# Reading an antibody interface on a bacterial zinc-binding protein

The surface this antibody Fv covers on its target, a bacterial zinc-binding protein, combines charged helices with neighboring loops and strands. Every structure and outcome here is computed, and none comes from a binding experiment.

Target sequence: MLDAICLQPCLGINDNLTTIGRQACYAAHLRLGPDKSHLGCAPALYAEVEEDVDFVRNDWVIAVESCEKECANHLVEEKKGQVHATVRVDQFLQQAGFDVPSLPREHAPLTHPAVVAVADEIVRVAGELAGREAP

Starting antibody: VH: EVQLQQSGPELVKPGASVKISCKASGYTFTLFKIHWVKQSHGKSLEWVGYTNTYNGYTGYNQKFKSKATLTLDNSSRTAYMELRSLTSEDSAVYYCVRLNRSRSPEASYYWGQGTTLTVSS VL: DIKMTQSPSSMYASLGERVTITCKASQGISDELSWFQQKPGKSPKTLIYRASQLADGVPSRFSGSGSGQDYSLTISSLEYEDMGIYYCLQDYSDPDTFGAGTKLELK

Computed backbone of the complex, before any changes:
Amino acid sequence: MLDAICLQPCLGINDNLTTIGRQACYAAHLRLGPDKSHLGCAPALYAEVEEDVDFVRNDWVIAVESCEKECANHLVEEKKGQVHATVRVDQFLQQAGFDVPSLPREHAPLTHPAVVAVADEIVRVAGELAGREAP
Amino acid sequence: EVQLQQSGPELVKPGASVKISCKASGYTFTLFKIHWVKQSHGKSLEWVGYTNTYNGYTGYNQKFKSKATLTLDNSSRTAYMELRSLTSEDSAVYYCVRLNRSRSPEASYYWGQGTTLTVSS
Amino acid sequence: DIKMTQSPSSMYASLGERVTITCKASQGISDELSWFQQKPGKSPKTLIYRASQLADGVPSRFSGSGSGQDYSLTISSLEYEDMGIYYCLQDYSDPDTFGAGTKLELK
Repeated sequence: MLDAICLQPCLGINDNLTTIGRQACYAAHLRLGPDKSHLGCAPALYAEVEEDVDFVRNDWVIAVESCEKECANHLVEEKKGQVHATVRVDQFLQQAGFDVPSLPREHAPLTHPAVVAVADEIVRVAGELAGREAP
Repeated sequence: EVQLQQSGPELVKPGASVKISCKASGYTFTLFKIHWVKQSHGKSLEWVGYTNTYNGYTGYNQKFKSKATLTLDNSSRTAYMELRSLTSEDSAVYYCVRLNRSRSPEASYYWGQGTTLTVSS
Repeated sequence: DIKMTQSPSSMYASLGERVTITCKASQGISDELSWFQQKPGKSPKTLIYRASQLADGVPSRFSGSGSGQDYSLTISSLEYEDMGIYYCLQDYSDPDTFGAGTKLELK
């Protein structure tokens, strides 16, 4: 059985970078497909829901972080999971030349240019992990 | 091929410290945690703790928290376990182990060859 | 801590015999169980991971089964090289814990 990709976002609320990151995870999930990817649910993982614990322990895990605190990395570690790659939305968008303060805070469509850019990076990282599956 | 190469046997006096190394090869070092296991003569295996090679986090069995310090050097793909304030109770074979795997066929656990520690006055 | 109760502690068996070793966890461990073989003077070798998955290079006479709290390792037809000590390990909850081992000896 090929490994799936677990997309584990920082689910902070009322913040533009977390809004973009969350929406990018949804867009990346749609592109990868439900057979190849899972969306991580931070509250379910905290509560040790068996399915969500299984995702972080047995999938390739991409943490999608909005800031240097990297809360998703910490939660996965606390639940005995393994993060295999991290997408820093803050650093990525800044390096890509987005005007971060002007990004939408409460809602962004999946077609928003910042969402698409982060989703592209998530998909690229997923492909990189799949290529390293058999060393 | 996956390999975990441990440092050689140690003979030390009580009260000293020792640092055991575990050099990994044959895989992407940051993708898998390195665990440490103690095997005392005539006793079962005991988990000491781990280092997450991706982010540097460490976790310890509470029994070993005051005894062991786990560190790593990503540039040399090497994990370390330092044992301090040694007593005869610390004499054992210590293994590093690559654990924490997904459903992938690569989810096998790989063991180092072991490092024998003898604490003798 | 999750206690792993491994049985039997030792056993004798004949070549070609079917051998079964069991581990019982003190709580459910969601198939996060591995089996290891250790020969005298050697490091452990992984046989089974995730309760039932055969590790690379391990002969097909080895199999693992079980779920929840109850797990088994089976050798379908014992061979001379199968002598040694067998351990189970749960890595579901910290600290990881091992069974006490089963020493397998030829009659």

HC and LC mark the antibody's heavy and light chain residues, and unmarked residues are the target's. Numbering is sequential along each chain. Each variant is compared with the parent sequence, the best design so far.

## Variant 1

Q: LC Glu32 grazes Arg57 and Asn58, and LC Asp96 salt-bridges Lys80. How does predicted affinity change with tyrosine in place of LC Glu32 and glutamate in place of LC Asp96?

A: Predicted affinity rises, and both mutations are kept. LC Tyr32 hydrogen-bonds to Asp54 and Asn58 and lies against Arg57. LC Glu96 simply preserves the bridge, so the tyrosine probably contributes more.

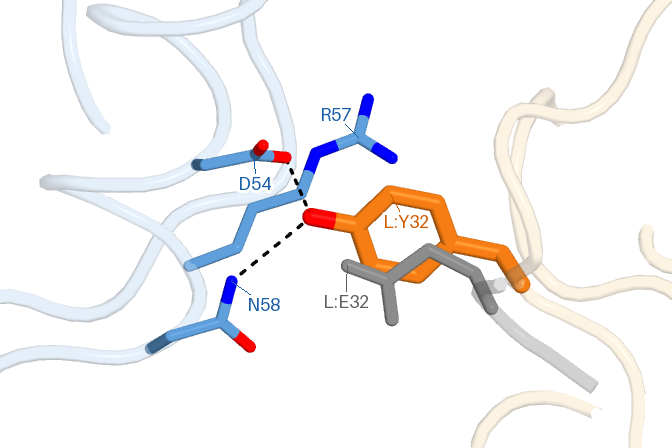
Tyrosine (orange) in place of LC Glu32 (gray), with target residues Asp54, Arg57 and Asn58 (blue). Here and below, any dashes link polar atoms that lie close in one sampled model; the text counts only contacts that most of the models share.

## Variant 2

Q: HC Asn55 brushes Glu77, and HC Arg101 skims Arg57 through Asp59. Is predicted binding better or worse with histidine in place of HC Asn55 and asparagine in place of HC Arg101?

A: Neither; it is predicted to be about the same, so the parent sequence stays. HC His55 rests on Glu77, while HC Asn101 remains peripheral. Neither position seems decisive in this pose.

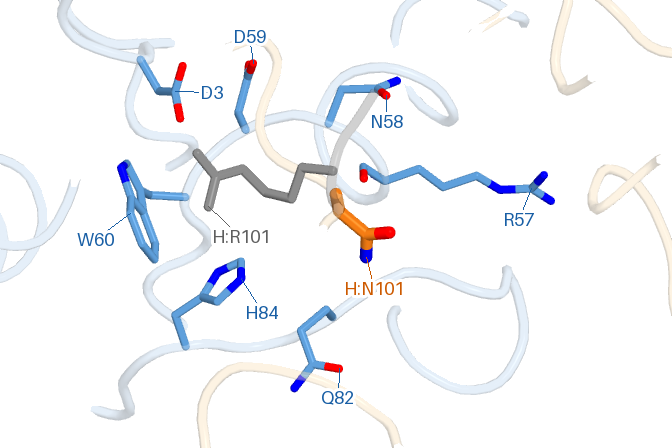
Asparagine in place of HC Arg101, with Arg57, Asn58 and Asp59.

## Variant 3

Q: HC Lys33 hydrogen-bonds to Gly81 and Gln82, HC Asn100 lacks steady contact, and HC Ser102 grazes Asn58. Which way, if any, do glutamine, glycine and glycine in their respective places move modelled binding?

A: Downward in the model, so none is kept. HC Gln33 retains only the Gln82 bond, and HC Tyr50 loses its Glu77 bond. Two glycines together may also loosen the loop.

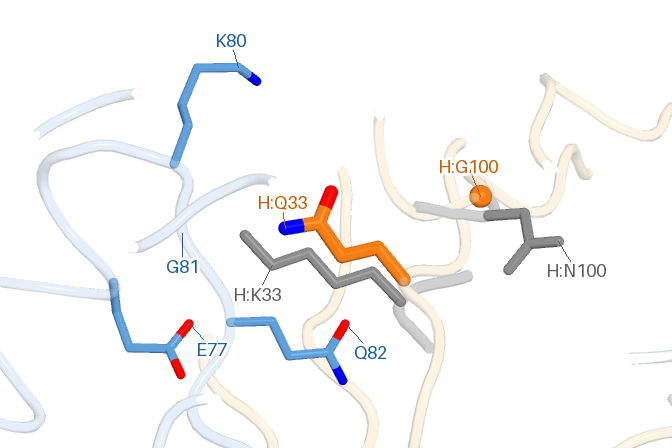
Glutamine in place of HC Lys33 and glycine in place of HC Asn100, with Glu77, Gly81 and Gln82.

## Variant 4

Q: HC Thr28 brushes Arg132, HC Arg101 skims Arg57 through Asp59, and HC Tyr109 has no stable partner. Describe predicted affinity with aspartate, asparagine and phenylalanine in their places.

A: Predicted affinity holds steady, and the parent sequence stands. HC Asp28 salt-bridges Arg132, but HC Lys33 loses its Gln82 bond, perhaps offsetting that gain.

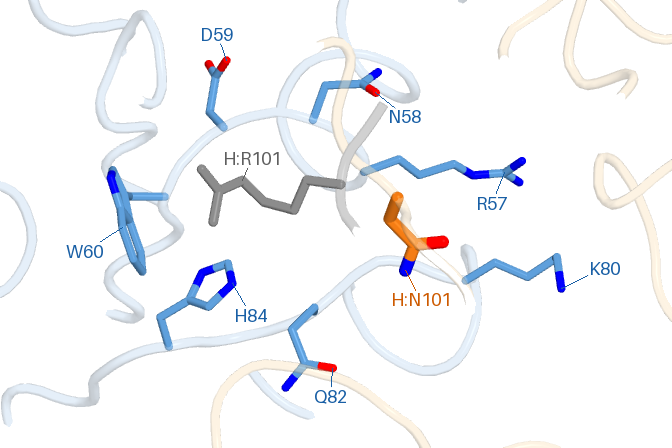
Asparagine in place of HC Arg101, with Arg57 and Asn58.

## Variant 5

Q: HC Lys33 bonds to Gly81 and Gln82, HC Tyr54 lines Val83 through Thr86, and HC Ser102 grazes Asn58. Is binding expected to be better or worse with glutamine, histidine and glycine in their places?

A: Better; predicted binding improves, and all three carry forward. HC His54 keeps the tyrosine's contacts as the pose shifts. New hydrogen bonds join HC Asn52 to Val83, HC Asn55 to Asn73, and HC Asn100 to His84. Variant 3 shares two mutations, so the contrast points to HC His54, the retained HC Asn100, or both.

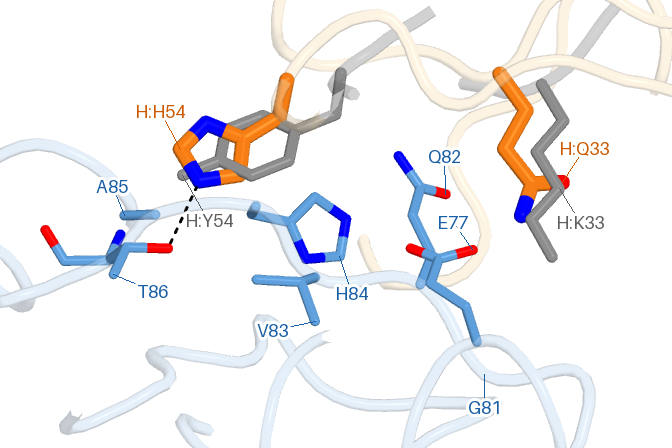
Histidine in place of HC Tyr54 and glutamine in place of HC Lys33, with Gly81 through Thr86.

## Variant 6

Q: HC Gly26 lacks steady contact, HC Tyr50 hydrogen-bonds to Glu77, and HC Asn52 to Glu77 and Val83. Where do tryptophan, phenylalanine and leucine in their places move predicted binding?

A: Sharply downward in the prediction, and the variant is dropped. No reliable pose emerges, but removing the polar groups facing Glu77 is a plausible cause.

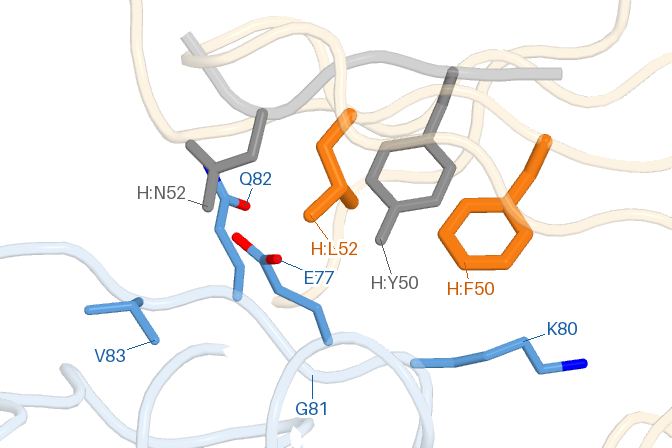
Leucine in place of HC Asn52 and phenylalanine in place of HC Tyr50, with Glu77 and Val83.

## Variant 7

Q: HC His54 lines Val83 through Thr86, and HC Arg101 now hydrogen-bonds to Lys80's backbone and Gln82. What happens to predicted affinity with tyrosine and glutamate in their places?

A: Predicted affinity falls steeply, and neither is kept. The pose is too uncertain to read. Earlier designs accommodate the tyrosine, so suspicion leans toward HC Glu101, although the shifted pose might also disfavor a larger ring.

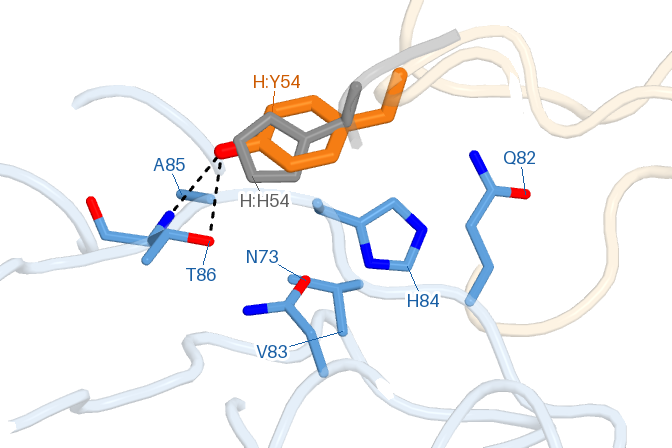
Tyrosine in place of HC His54, with Val83 through Thr86.

## Variant 8

Q: HC Asn100 bonds to His84, HC Arg103 rests on Trp60, Arg132 and Glu133, and LC Tyr92's backbone bonds to Arg57. Is predicted binding better or worse with tryptophan, histidine and tryptophan in their places?

A: Much worse in the model, so the parent sequence stays. HC Trp100 meets Trp60, HC His103 meets Asn58, and LC Trp92 covers Val53 and Arg57. This packing apparently cannot replace lost hydrogen bonds to Gln82, His84 and Thr86's backbone.

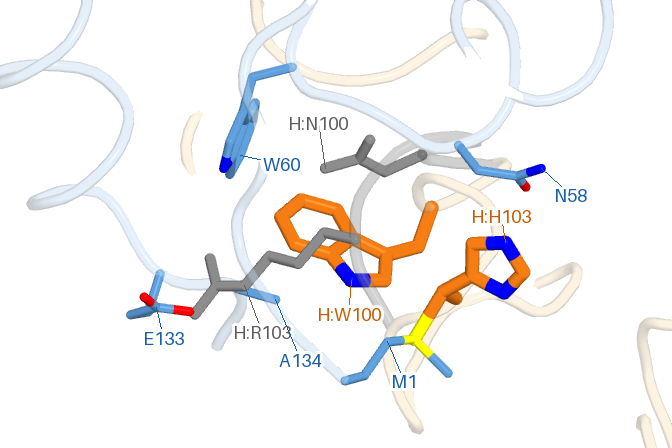
Histidine in place of HC Arg103 and tryptophan in place of HC Asn100, with Asn58, Trp60 and Glu133, the old binder overlaid on the new pose.

## Variant 9

Q: HC Asn100 bonds to His84, and HC Gly102 lightly touches the surface around Trp60. In what direction do aspartate and serine in their places move computed binding?

A: Computed binding moves far downward, and both are discarded. HC Asp100 keeps the His84 bond, and HC Ser102 takes over Trp60 from HC Arg103. The contacts hardly explain so large a loss; added charge near an acidic surface might.

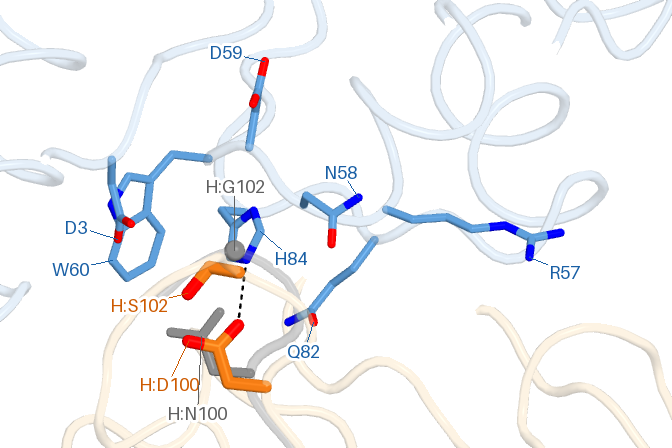
Serine in place of HC Gly102 and aspartate in place of HC Asn100, with Asp59, Trp60 and His84.

## Variant 10

Q: HC Gly102 skims the Trp60 area, HC Ser104 rests on Met1, and LC Tyr32 engages Asp54, Arg57 and Asn58. Describe predicted affinity with serine, proline and isoleucine in their places.

A: Predicted affinity falls, and none is kept. HC Ser102 gains bonds to Asp59 and His84, but HC Pro104 loses contact. LC Ile32 cannot make the tyrosine's hydrogen bonds, which likely contributes.

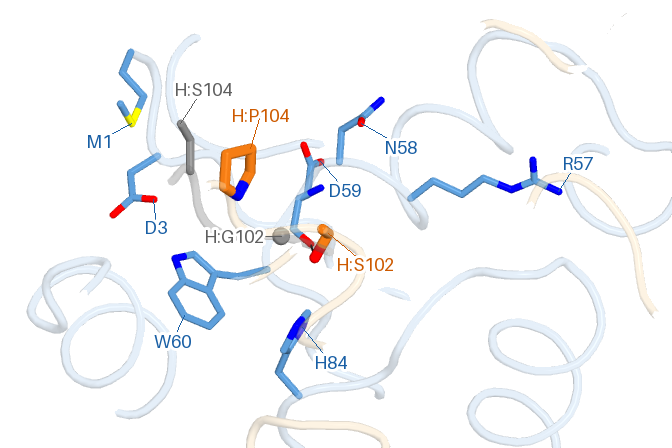
Serine in place of HC Gly102 and proline in place of HC Ser104, with Met1, Asp59 and His84.

## Variant 11

Q: HC Gln33 lies against Gln82, HC Asn52 bonds to Glu77 and Val83, and HC Asn100 to His84. Is modelled binding better or worse with leucine, methionine and tyrosine in their places?

A: Modelled binding is far worse, so the parent sequence remains. There is no dependable pose, but replacing three amides with more hydrophobic groups probably disrupts the polar network.

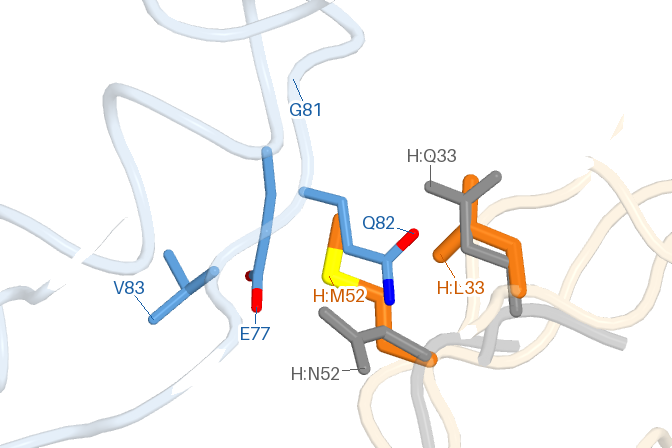
Methionine in place of HC Asn52 and leucine in place of HC Gln33, with Glu77, Gln82 and Val83.

## Variant 12

Q: HC His54 hydrogen-bonds to Thr86, and HC Asn100 to His84. Which way do phenylalanine and serine in their places move predicted binding?

A: Predicted binding moves steeply downward, and neither carries forward. HC Phe54 still lies along the strand but loses the Thr86 bonds, while HC Ser100 scarcely reaches His84. Packing alone seems insufficient.

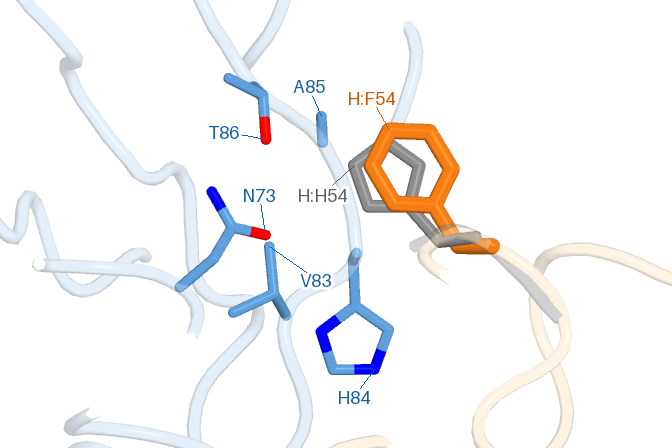
Phenylalanine in place of HC His54, with Val83, Ala85 and Thr86.

## Variant 13

Q: HC Thr28 hydrogen-bonds to Arg132, HC Gln33 lies against Gln82, and HC Glu106 lacks steady contact. How does predicted affinity respond to aspartate, lysine and lysine in their places?

A: Predicted affinity falls, and the variant is set aside. HC Asp28 salt-bridges Arg132, HC Lys33 salt-bridges Glu77, and HC Lys106 touches Pro135. The pose shifts, breaking bonds to the Val83 and Thr86 backbones, which may outweigh the bridges.

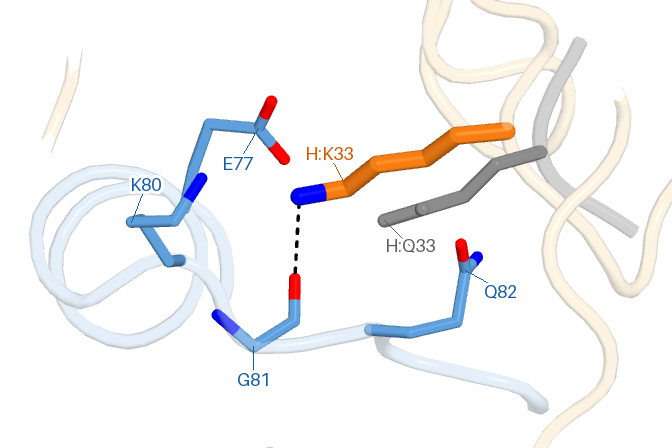
Lysine in place of HC Gln33, with Glu77, Gly81 and Gln82.

## Variant 14

Q: HC Thr28 hydrogen-bonds to Arg132, and HC Thr53 has no stable target partner. Is predicted binding better or worse with aspartate and proline in their places?

A: Better; predicted binding improves, and both are kept. HC Asp28 salt-bridges Arg132, while HC Gln33 and HC Tyr50 gain bonds to the Gly81 and Glu77 backbones. HC Pro53 makes no steady contact but may stiffen its loop. Neither mutation is tested alone.

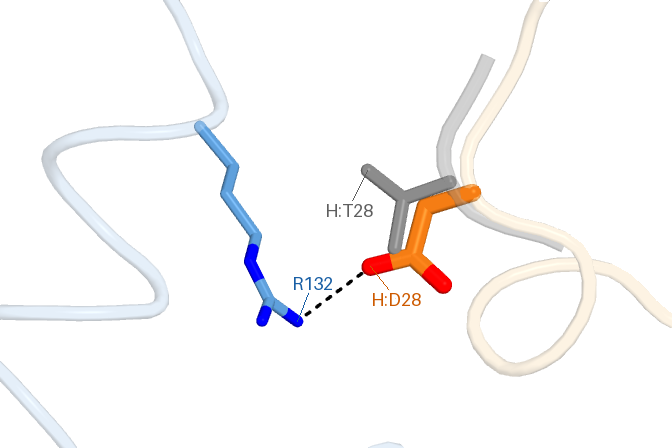
Aspartate in place of HC Thr28, with Arg132.

## Variant 15

Q: HC Leu31 nestles against Trp60, His84 and Arg132, HC Asn100 bonds to His84, and LC Asp91 grazes Arg57 and Lys80. Where do asparagine, tyrosine and tryptophan in their places move modelled binding?

A: Far downward in the model, so none is kept. HC Asn31 loses the leucine's packing, HC Tyr100 trades His84 for Trp60 and Pro135, and LC Trp91 adds little. These losses, with that of the Arg132 salt bridge, probably drive the decline.

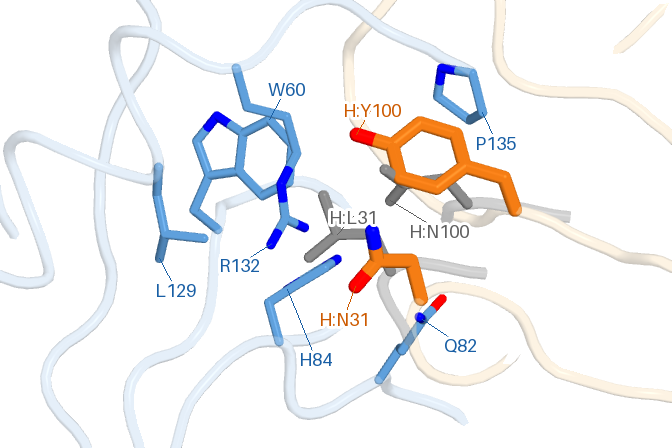
Asparagine in place of HC Leu31 and tyrosine in place of HC Asn100, with Trp60, His84 and Arg132.

## What the predictions favor

The best design is variant 14, which includes the mutations of variants 1 and 5 and is predicted to bind far better than the start.

Final antibody: VH: EVQLQQSGPELVKPGASVKISCKASGYDFTLFQIHWVKQSHGKSLEWVGYTNPHNGYTGYNQKFKSKATLTLDNSSRTAYMELRSLTSEDSAVYYCVRLNRGRSPEASYYWGQGTTLTVSS VL: DIKMTQSPSSMYASLGERVTITCKASQGISDYLSWFQQKPGKSPKTLIYRASQLADGVPSRFSGSGSGQDYSLTISSLEYEDMGIYYCLQDYSDPETFGAGTKLELK

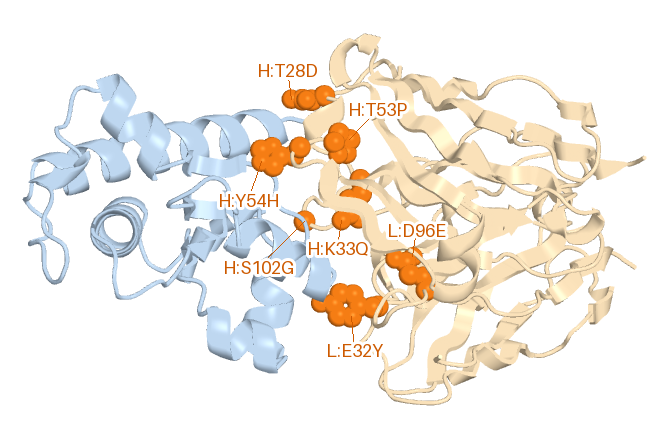
The final complex, with the target pale blue, the binder pale orange, and side chains differing from the start as orange spheres.

The predictions favor a polar network from Glu77 through Thr86, built from HC Gln33, HC Tyr50, HC Asn52, HC His54, HC Asn100 and HC Arg101. Around it, they favor hydrophobic HC Leu31 against Trp60, and LC Tyr32 bonding to Asp54 and Asn58. Acidic side chains suit HC 28, facing Arg132, and LC 94 and 96, facing Lys80. HC Pro53 and HC Gly102 may help shape the loops.

Because mutations come in groups, individual roles remain inferences. Still, every variant that replaces HC Asn100 is predicted to bind worse. The predictions argue against changing it, and against trading the central hydrogen bonds for hydrophobic bulk or extra salt bridges.